Student: The target is an archaeal nucleotidyltransferase domain protein, and the binder is a 90-residue minibinder.

Target sequence: MYFDLINKNTLKIIRELRLERLYFNQISERTSIKSKNNLLKNLNNLVLAKILIKEQNKSNTYYKINYENYLSISILSLLDSFNFQNLPFERRKPLEEIILCTKSPLIIVFGSTSKGDFKKDSDIDLLIIENKMNNLNKIKEISKRYGVSINPVFISFEEFEKMGDTIEHILKTGYPLTGGFYFYEKFKKI

Starting binder: MSVSREEARRMFRGMSDLELIEARLLLRSAINYPGDPKLRRELLAFLGRFSPSIARRVAAKDEEEALRQLREMAEVAAEVSEAISRAAGQ

The two are predicted to dock like this:
């Protein structure tokens, strides 16, 4: 049952594999899952469910996210929503309004807000699919109402698809507020 | 030598729409991760394609002065983007 796959330990495992493939011992260290038997059981179940891919070489076994599996993307998007829900009210609320008023198919938060090391007066950096002046005006109004500085960069789907290595850092350090399916399409080449 | 807002504006106005988006994202990334040498090299190489003079002047600054200069350039890039959008009637 997939309900048995979604727990604190499996979510920790999936979170650590978001950006890179890892060896068993690296996963153990980064997740702090002390029981090797428990860790191995969870990894095997995730591989059996095709959420992870297991690769072997001469010396070690790696694990990585199976980005071809819609469930893997859904779990990653769930973890992204946890990051969003954990933002303090003064940052989360204006972003909620932006999601609702822009109705964008993809909004990526990056910079200090996505790192979690922001100060109260730090800018909120957004990459937004949709190049509309009306949305810029709405975001400026929201920024004034909440007293928070917001830097939106608007991009079309075509421009996002053409963007190569330039946005790699943003993809690795940022996360989608909405549009996880479009966001994780860029990760299939890992 | 600091890069004036007018020099920066002229450089950004010479970029295509996609190039200006790229510039804005590189500037914000370098501002957010000032200790990352890969991001700094990528930004400077990018700027050098459009203005070797601006790239040299940014490269010559210490980290604190460079960061202040990059923030001002990011503001100018955002202003250029907005002006382009207003002219398009969007």
């Amino acid at each position: 049952m997939y309900f048995d796959l979604i727990n604190k330990n499996t979510l920790k495992i999936i979170r650590e594999l978001r950006l890179e493939r890892l060896y068993f011992n690296q996963i153990s260290e980064r997740t702090s899952i002390k029981s090797k038997n428990n860790l191995l059981k969870n990894l095997n179940n995730l591989v059996l469910a095709k959420i992870l891919i297991k690769e072997q070489n001469k010396s070690n076994t790696y694990y990585k996210i199976n980005y071809e599996n819609y469930l893997s993307i859904s779990i990653l998007s769930l973890l992204d929503s946890f990051n969003f829900q954990n933002l303090p009210f003064e940052r989360r609320k204006p972003l909620e309004e932006i999601i609702l008023c822009t109705k964008s198919p993809l909004i990526i938060v990056f910079g200090s807000t996505s790192k979690g090391d922001f100060k109260k007066d730090s800018d909120i950096d957004l990459l937004i699919i949709e190049n509309k002046m009306n949305n810029l005006n709405k975001i400026k109004e929201i920024s004034k109402r909440y007293g928070v500085s917001i830097n939106p960069v608007f991009i079309s789907f075509e421009e996002f698809e053409k963007m190569g290595d330039t946005i790699e850092h943003i993809l690795k350090t940022g996360y989608p507020l909405t549009g996880g399916f479009y966001f994780y399409e860029k990760f299939k080449k890992i | 030598m600091s890069v004036s807002r007018e020099e920066a504006r002229r450089m950004f106005r010479g970029m295509s729409d996609l190039e200006l988006i790229e510039a804005r994202l590189l500037l914000r990334s370098a501002i957010n991760y000032p200790g990352d040498p890969k991001l700094r090299r990528e930004l400077l190489a990018f700027l050098g394609r459009f203005s070797p003079s601006i790239a040299r002047r940014v490269a010559a600054k210490d980290e604190e002065e460079a960061l202040r200069q990059l923030r001002e350039m990011a503001e100018v890039a955002a202003e250029v983007s907005e002006a382009i959008s207003r002219a398009a009637g969007q």

What is the site like?

Tutor: Residues numbered above 100 here are the target's, and the rest are the binder's. The binder's second helix crosses a hydrophobic patch of F110, L127, V153, M163 and I170, bordered by acidic D123 and D125 and polar T166. Its third helix lies near H169, and its fifth meets M133, L136 and K140. All structures and binding effects are computed estimates, untested by experiment.

Student: Each variant is compared with the parent sequence, the best design so far. E42, in the third helix, has no lasting target contact. What is the predicted binding consequence of E42R?

Tutor: Improvement. R42 rests against D165 and hydrogen-bonds to its backbone. Replacing a negative charge beside that aspartate probably helps too. E42R joins the parent sequence.

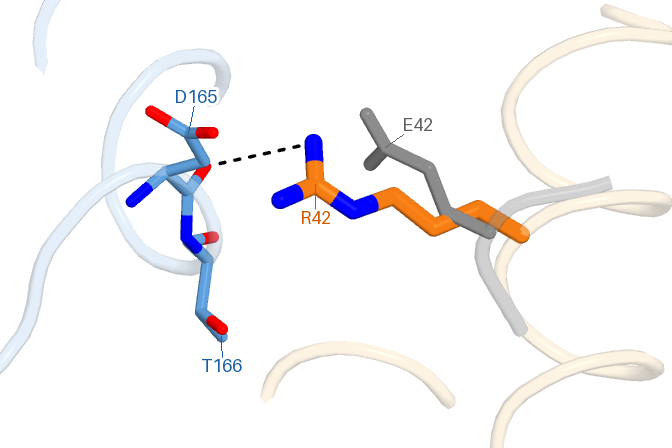
E42R near D165 and T166, with the old side chain gray, the new one orange and target residues blue. Dashes in these pictures mark polar contacts in a single prediction; the description keeps to bonds found in a majority of the models.

Student: N32, in the second helix, touches G111 and hydrogen-bonds to D125. Which way would N32S move predicted binding?

Tutor: It stays about level. S32 keeps G111 and trades D125 for hydrogen bonds with the S112 backbone and, through its own backbone, K115. The exchange seems even, and N32 stays.

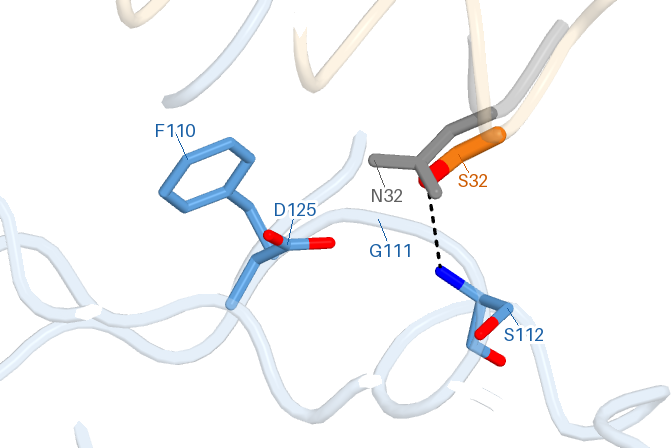
N32S with F110, G111, S112 and D125.

Student: L26 leans on T166. Is binding modelled as tighter or looser after L26I?

Tutor: Neither, really. The similarly sized isoleucine also meets T166, though I21 loses I155. L26 stays.

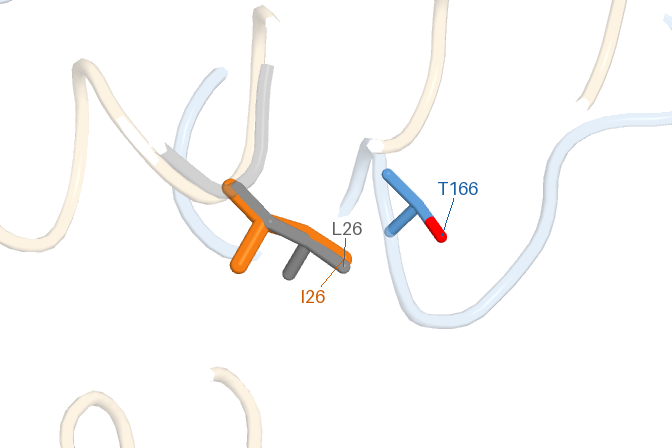
L26I beside T166.

Student: I21 contacts I155 and M163, S29 grazes H169 and I170, and loop residue Y33 contacts K115, H169 and T173. Are I21A, S29M and Y33E together expected to increase affinity?

Tutor: Yes, an increase is expected. M29 settles against H169 and E22 gains M163, while A21 and E33 only skim the target. The new hydrophobic contact may outweigh the losses, but no edit can be credited alone. All three enter the parent sequence.

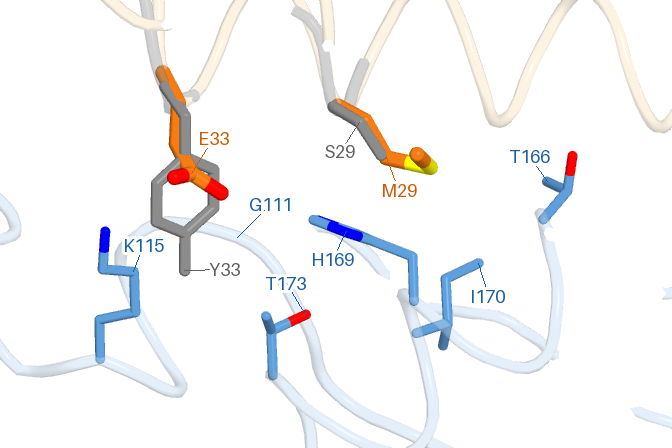
Y33E and S29M among G111, K115, T166, H169, I170 and T173.

Student: M29 meets H169, R42 bonds to D165, and S85, in the fifth helix, brushes M133. How do M29S, R42E and S85A change predicted affinity?

Tutor: They probably lower it. S29 still reaches H169 and A85 still brushes M133, but E42 puts like charges together at D165, and E22 loses T166. Undoing the helpful E42R likely contributes. The edits are dropped.

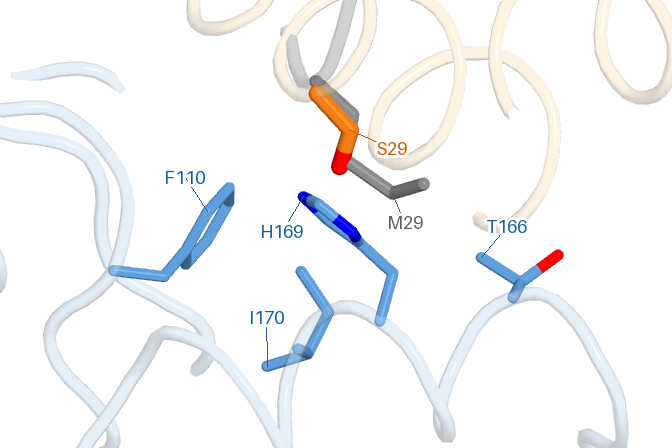
M29S with F110, T166, H169 and I170.

Student: R24 touches V153 and hydrogen-bonds to the P152 backbone, L25 sits in the hydrophobic patch, and R42 holds D165. Are R24K, L25Q and R42Q likely to reinforce the interaction?

Tutor: No, it is predicted to be severely undermined, so they are discarded. No reliable binding arrangement emerges, leaving contacts unknown. Burying a polar glutamine in that patch is one plausible cost.

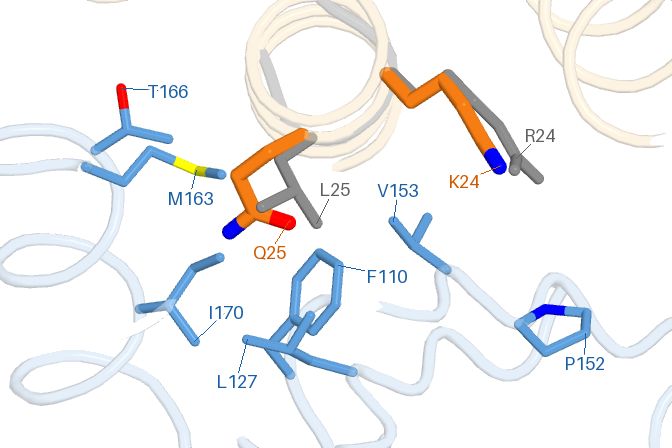
L25Q and R24K, laid onto the earlier design's pose, with F110, L127, P152, V153, M163, T166 and I170.

Student: L25's partners include F110. In the fifth helix, E82 contacts M133 and L136 and forms a salt bridge with K140, while R86 touches M133 near K140. What is the predicted consequence of L25M, E82D and R86E?

Tutor: Decline. M25 loses F110, the shorter D82 keeps the salt bridge but loses M133, and E86 has no lasting partner. Reduced nonpolar contact may explain it. The parent sequence stands.

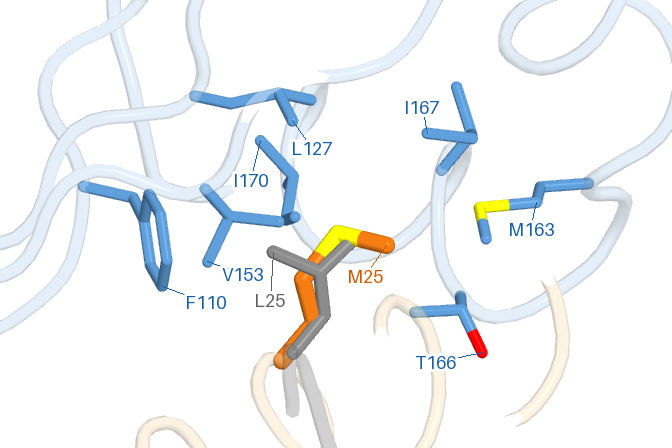
L25M among F110, L127, V153, M163, T166, I167 and I170.

Student: E22 touches M163 and hydrogen-bonds to T166. R28 lies against F110 and N151 and forms salt bridges with D123 and D125. L39 meets H169. Where would E22R, R28P and L39I move predicted binding?

Tutor: Sharply downward, so none is kept. R22 still bonds to T166 and I39 still meets H169, but P28 has no salt bridges, and proline can distort a helix. New hydrogen bonds from R24 to N151 and N32 to K115 apparently cannot compensate.

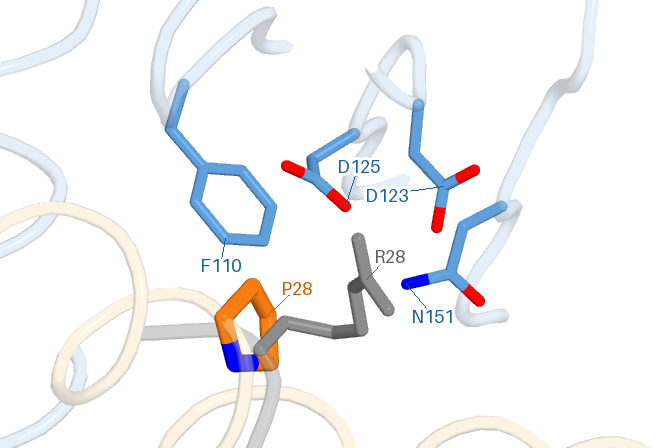
R28P with F110, D123, D125 and N151.

Student: R86 touches M133 but sits near the equally positive K140. Tighter or looser predicted binding after R86L?

Tutor: Much the same. L86 makes no lasting contact, so relieved repulsion may offset the loss of M133. R86 stays.

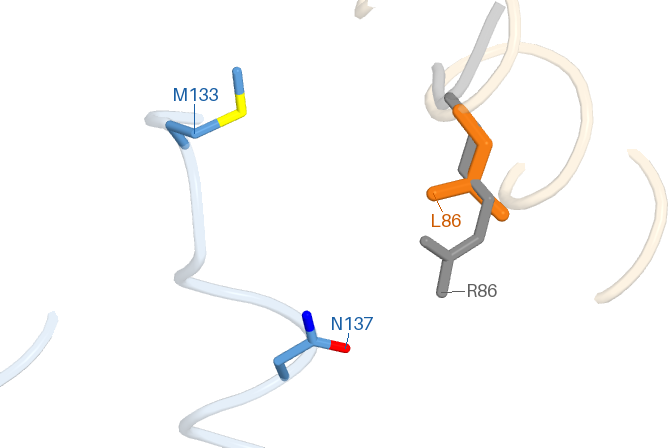
R86L near M133 and N137.

Student: E22 bonds to T166, R28 pairs with D123 and D125, and E82 with K140. Are E22D, R28M and E82I expected to increase affinity?

Tutor: No, a large decrease is expected. D22 keeps its hydrogen bond but loses M163, and L26 leaves T166. M28 and I82 retain some nonpolar contact, and S85 gains M133, but the salt bridges vanish, a likely cost. The edits are set aside.

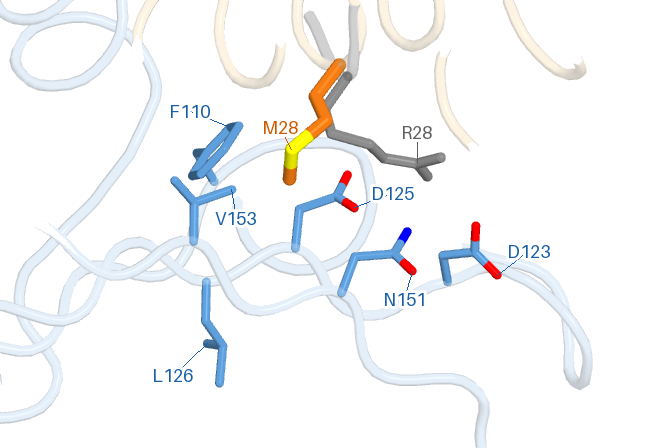
R28M with F110, D123, D125, L126, N151 and V153.

Student: In the second helix, D17 grazes E159, A21 skims V153, I155 and M163, and E22 contacts M163 and T166. How do D17V, A21S and E22D change predicted affinity?

Tutor: They probably lower it greatly, and are not adopted. V17 and S21 remain marginal, D22 keeps M163 and the T166 hydrogen bond, and L26 again loses T166. Such modest changes don't explain the size of the drop.

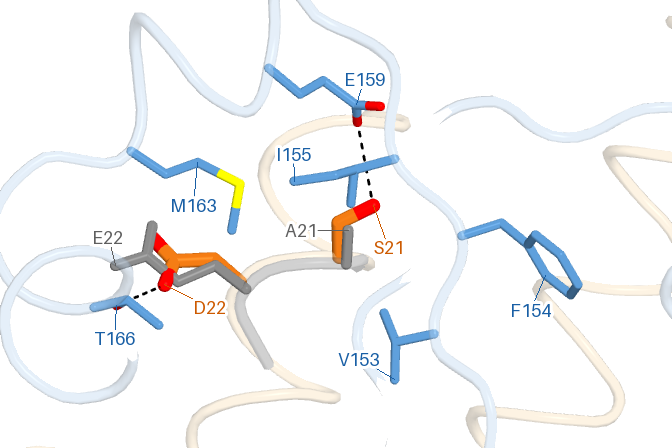
E22D and A21S with V153, F154, I155, E159, M163 and T166.

Student: E22 bonds to T166, N32 to D125, and L39 touches H169. Are E22R, N32A and L39Y likely to reinforce the interaction?

Tutor: No, the prediction is a much weaker one. R22 bonds to the M163 backbone instead, A32 keeps only G111, and Y39 still meets H169. Losing the original hydrogen bonds may matter, though the blame can't be divided. The parent sequence is unchanged.

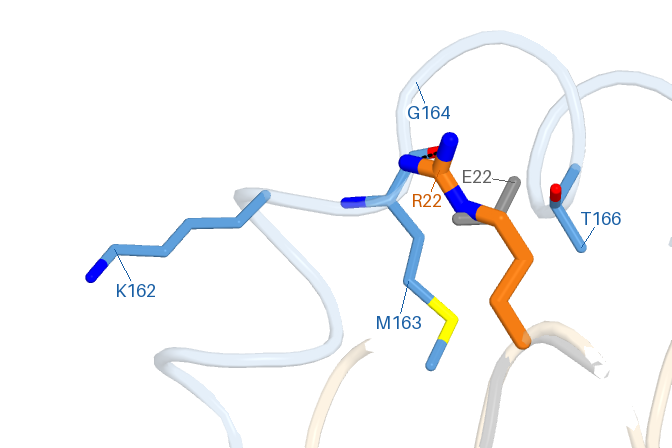
E22R with K162, M163, G164 and T166.

Student: E33 only brushes K115 and H169. What is the predicted consequence of E33A?

Tutor: Essentially none. A33 has no lasting contact, suggesting that the glutamate adds little directly. E33 stays.

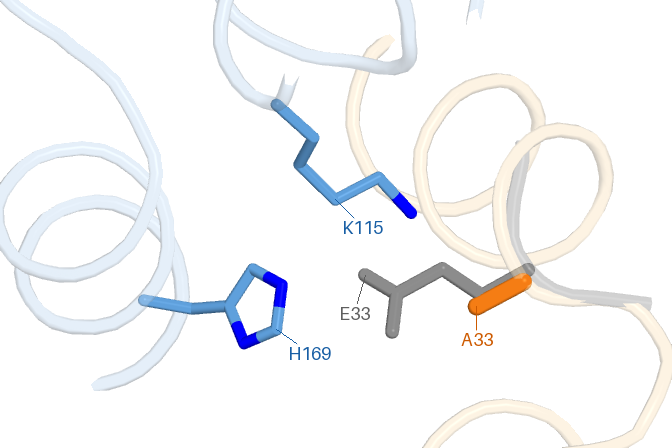
E33A near K115 and H169.

Student: R24 bonds to the P152 backbone, R28 pairs with the aspartates, and E33 is peripheral. Where would R24F, R28Y and E33D move predicted binding?

Tutor: Far downward, with no trustworthy pose to inspect. Phenylalanine cannot donate R24's hydrogen bond, and tyrosine lacks R28's charge, which may be why. None carries forward.

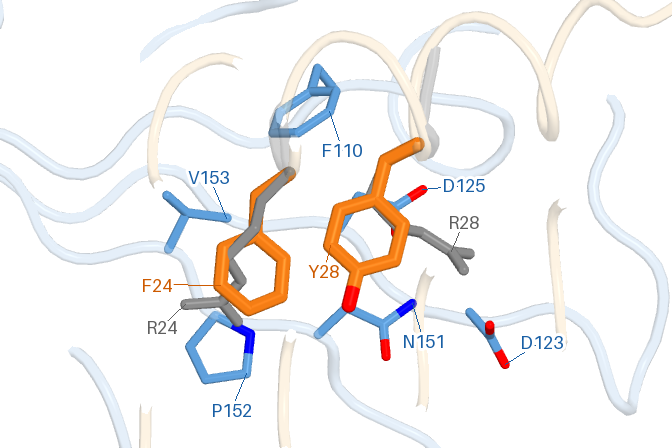
R28Y and R24F with F110, D123, D125, N151, P152 and V153.

Student: D17 grazes E159, L25 fills the hydrophobic patch, and E82 pairs with K140. Tighter or looser predicted binding after D17Y, L25F and E82Y?

Tutor: Much looser. Y17 bonds to the F154 backbone and F25 keeps leucine's partners, but R28 loses F110, perhaps crowded by the ring. Y82 retains only L136, giving up the salt bridge. These edits are dropped.

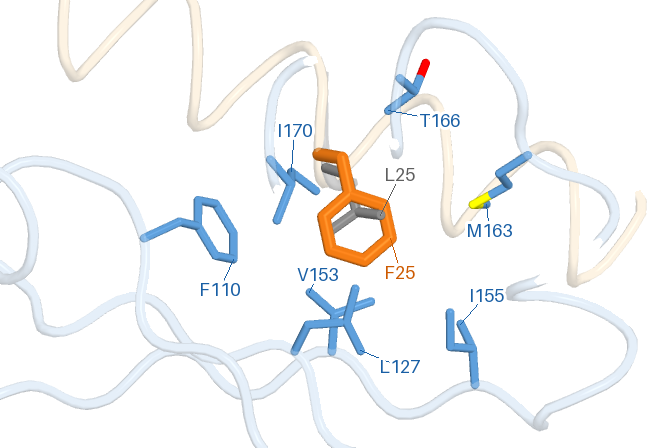
L25F among F110, L127, V153, I155, M163, T166 and I170.

Student: E22 bonds to T166, R42 to D165, and E82 pairs with K140. Are E22D, R42M and E82K expected to increase affinity?

Tutor: No, a steep decrease is expected, so the parent sequence stands. D22 keeps only its hydrogen bond, L26 leaves T166, and M42 touches D165 without bonding, though M29 gains F110. K82 now faces K140, probably turning attraction into repulsion.

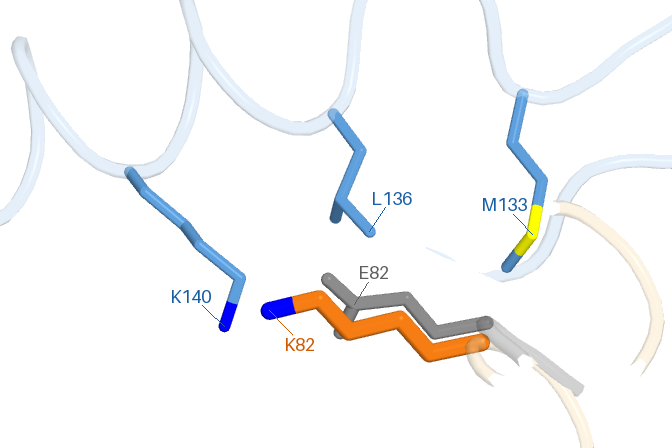
E82K with M133, L136 and K140.

Student: L18, in the second helix, contacts E159 and M163, E22 holds M163 and T166, and M29 meets H169. How do L18A, E22G and M29R change predicted affinity?

Tutor: They probably lower it a great deal. R29 hydrogen-bonds to T166 and H169, and R42 gains a salt bridge with D165. But A18 and G22 hardly reach the target, while L26 and L39 lose their partners. Lost packing and glycine's poor helix propensity plausibly dominate. None is kept.

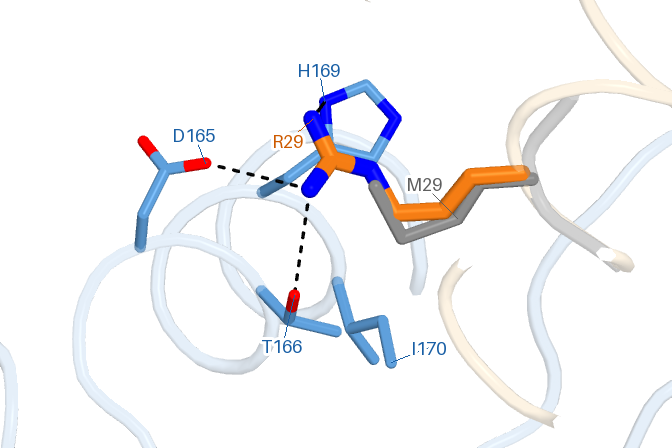
M29R with D165, T166, H169 and I170.

Student: E82 contacts M133 and L136 and pairs with K140. Is E82L likely to reinforce the interaction?

Tutor: No, it is predicted to undermine it. L82 only grazes L136 and K140. This lone edit suggests that glutamate's charge and reach both matter here, and E82 stays.

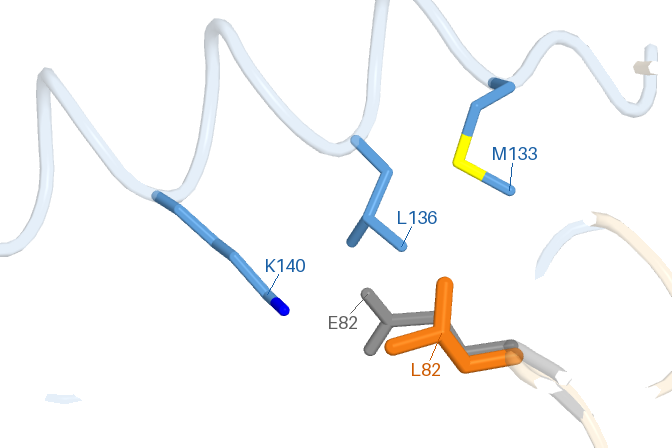
E82L with M133, L136 and K140.

Student: Which design is best overall?

Tutor: The one carrying I21A, S29M, Y33E and E42R. It is predicted to bind better than the start, with a confidently modelled interface.

Final binder: MSVSREEARRMFRGMSDLELAEARLLLRMAINEPGDPKLRRRLLAFLGRFSPSIARRVAAKDEEEALRQLREMAEVAAEVSEAISRAAGQ

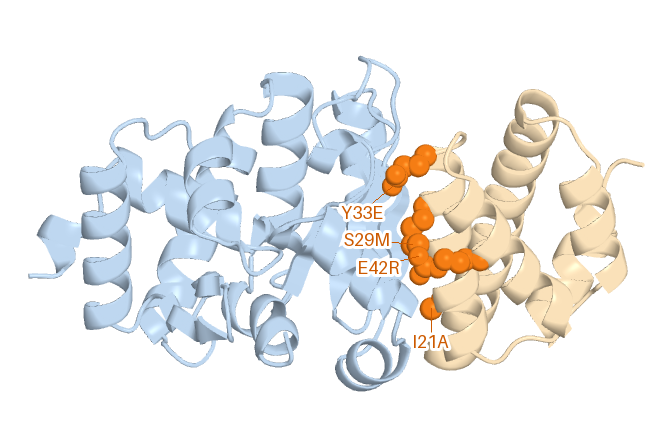
The final complex, with the target pale blue, the binder pale orange and side chains that differ from the start as orange spheres.

Student: What does this target want from a binder?

Tutor: The predictions favor a second helix with leucine at 25 in the hydrophobic patch, R28 facing D123 and D125, R24 at the P152 backbone, and E22 at T166. Nonpolar L18, L26, M29 and L39 complete the packing. The evidence for 22, 24, 25 and 28 comes from combined edits, so their individual importance is uncertain. Single edits support arginine at 42 beside D165 and glutamate at 82 beside K140.

There is some latitude: serine at 32, isoleucine at 26, alanine at 33 and leucine at 86 each leave predicted binding about level. The predictions argue against like charges facing D165 or K140, giving up salt bridges for uncharged side chains and, more tentatively, a polar or aromatic residue at 25, a shortened or positive residue at 22, and proline or glycine in the second helix.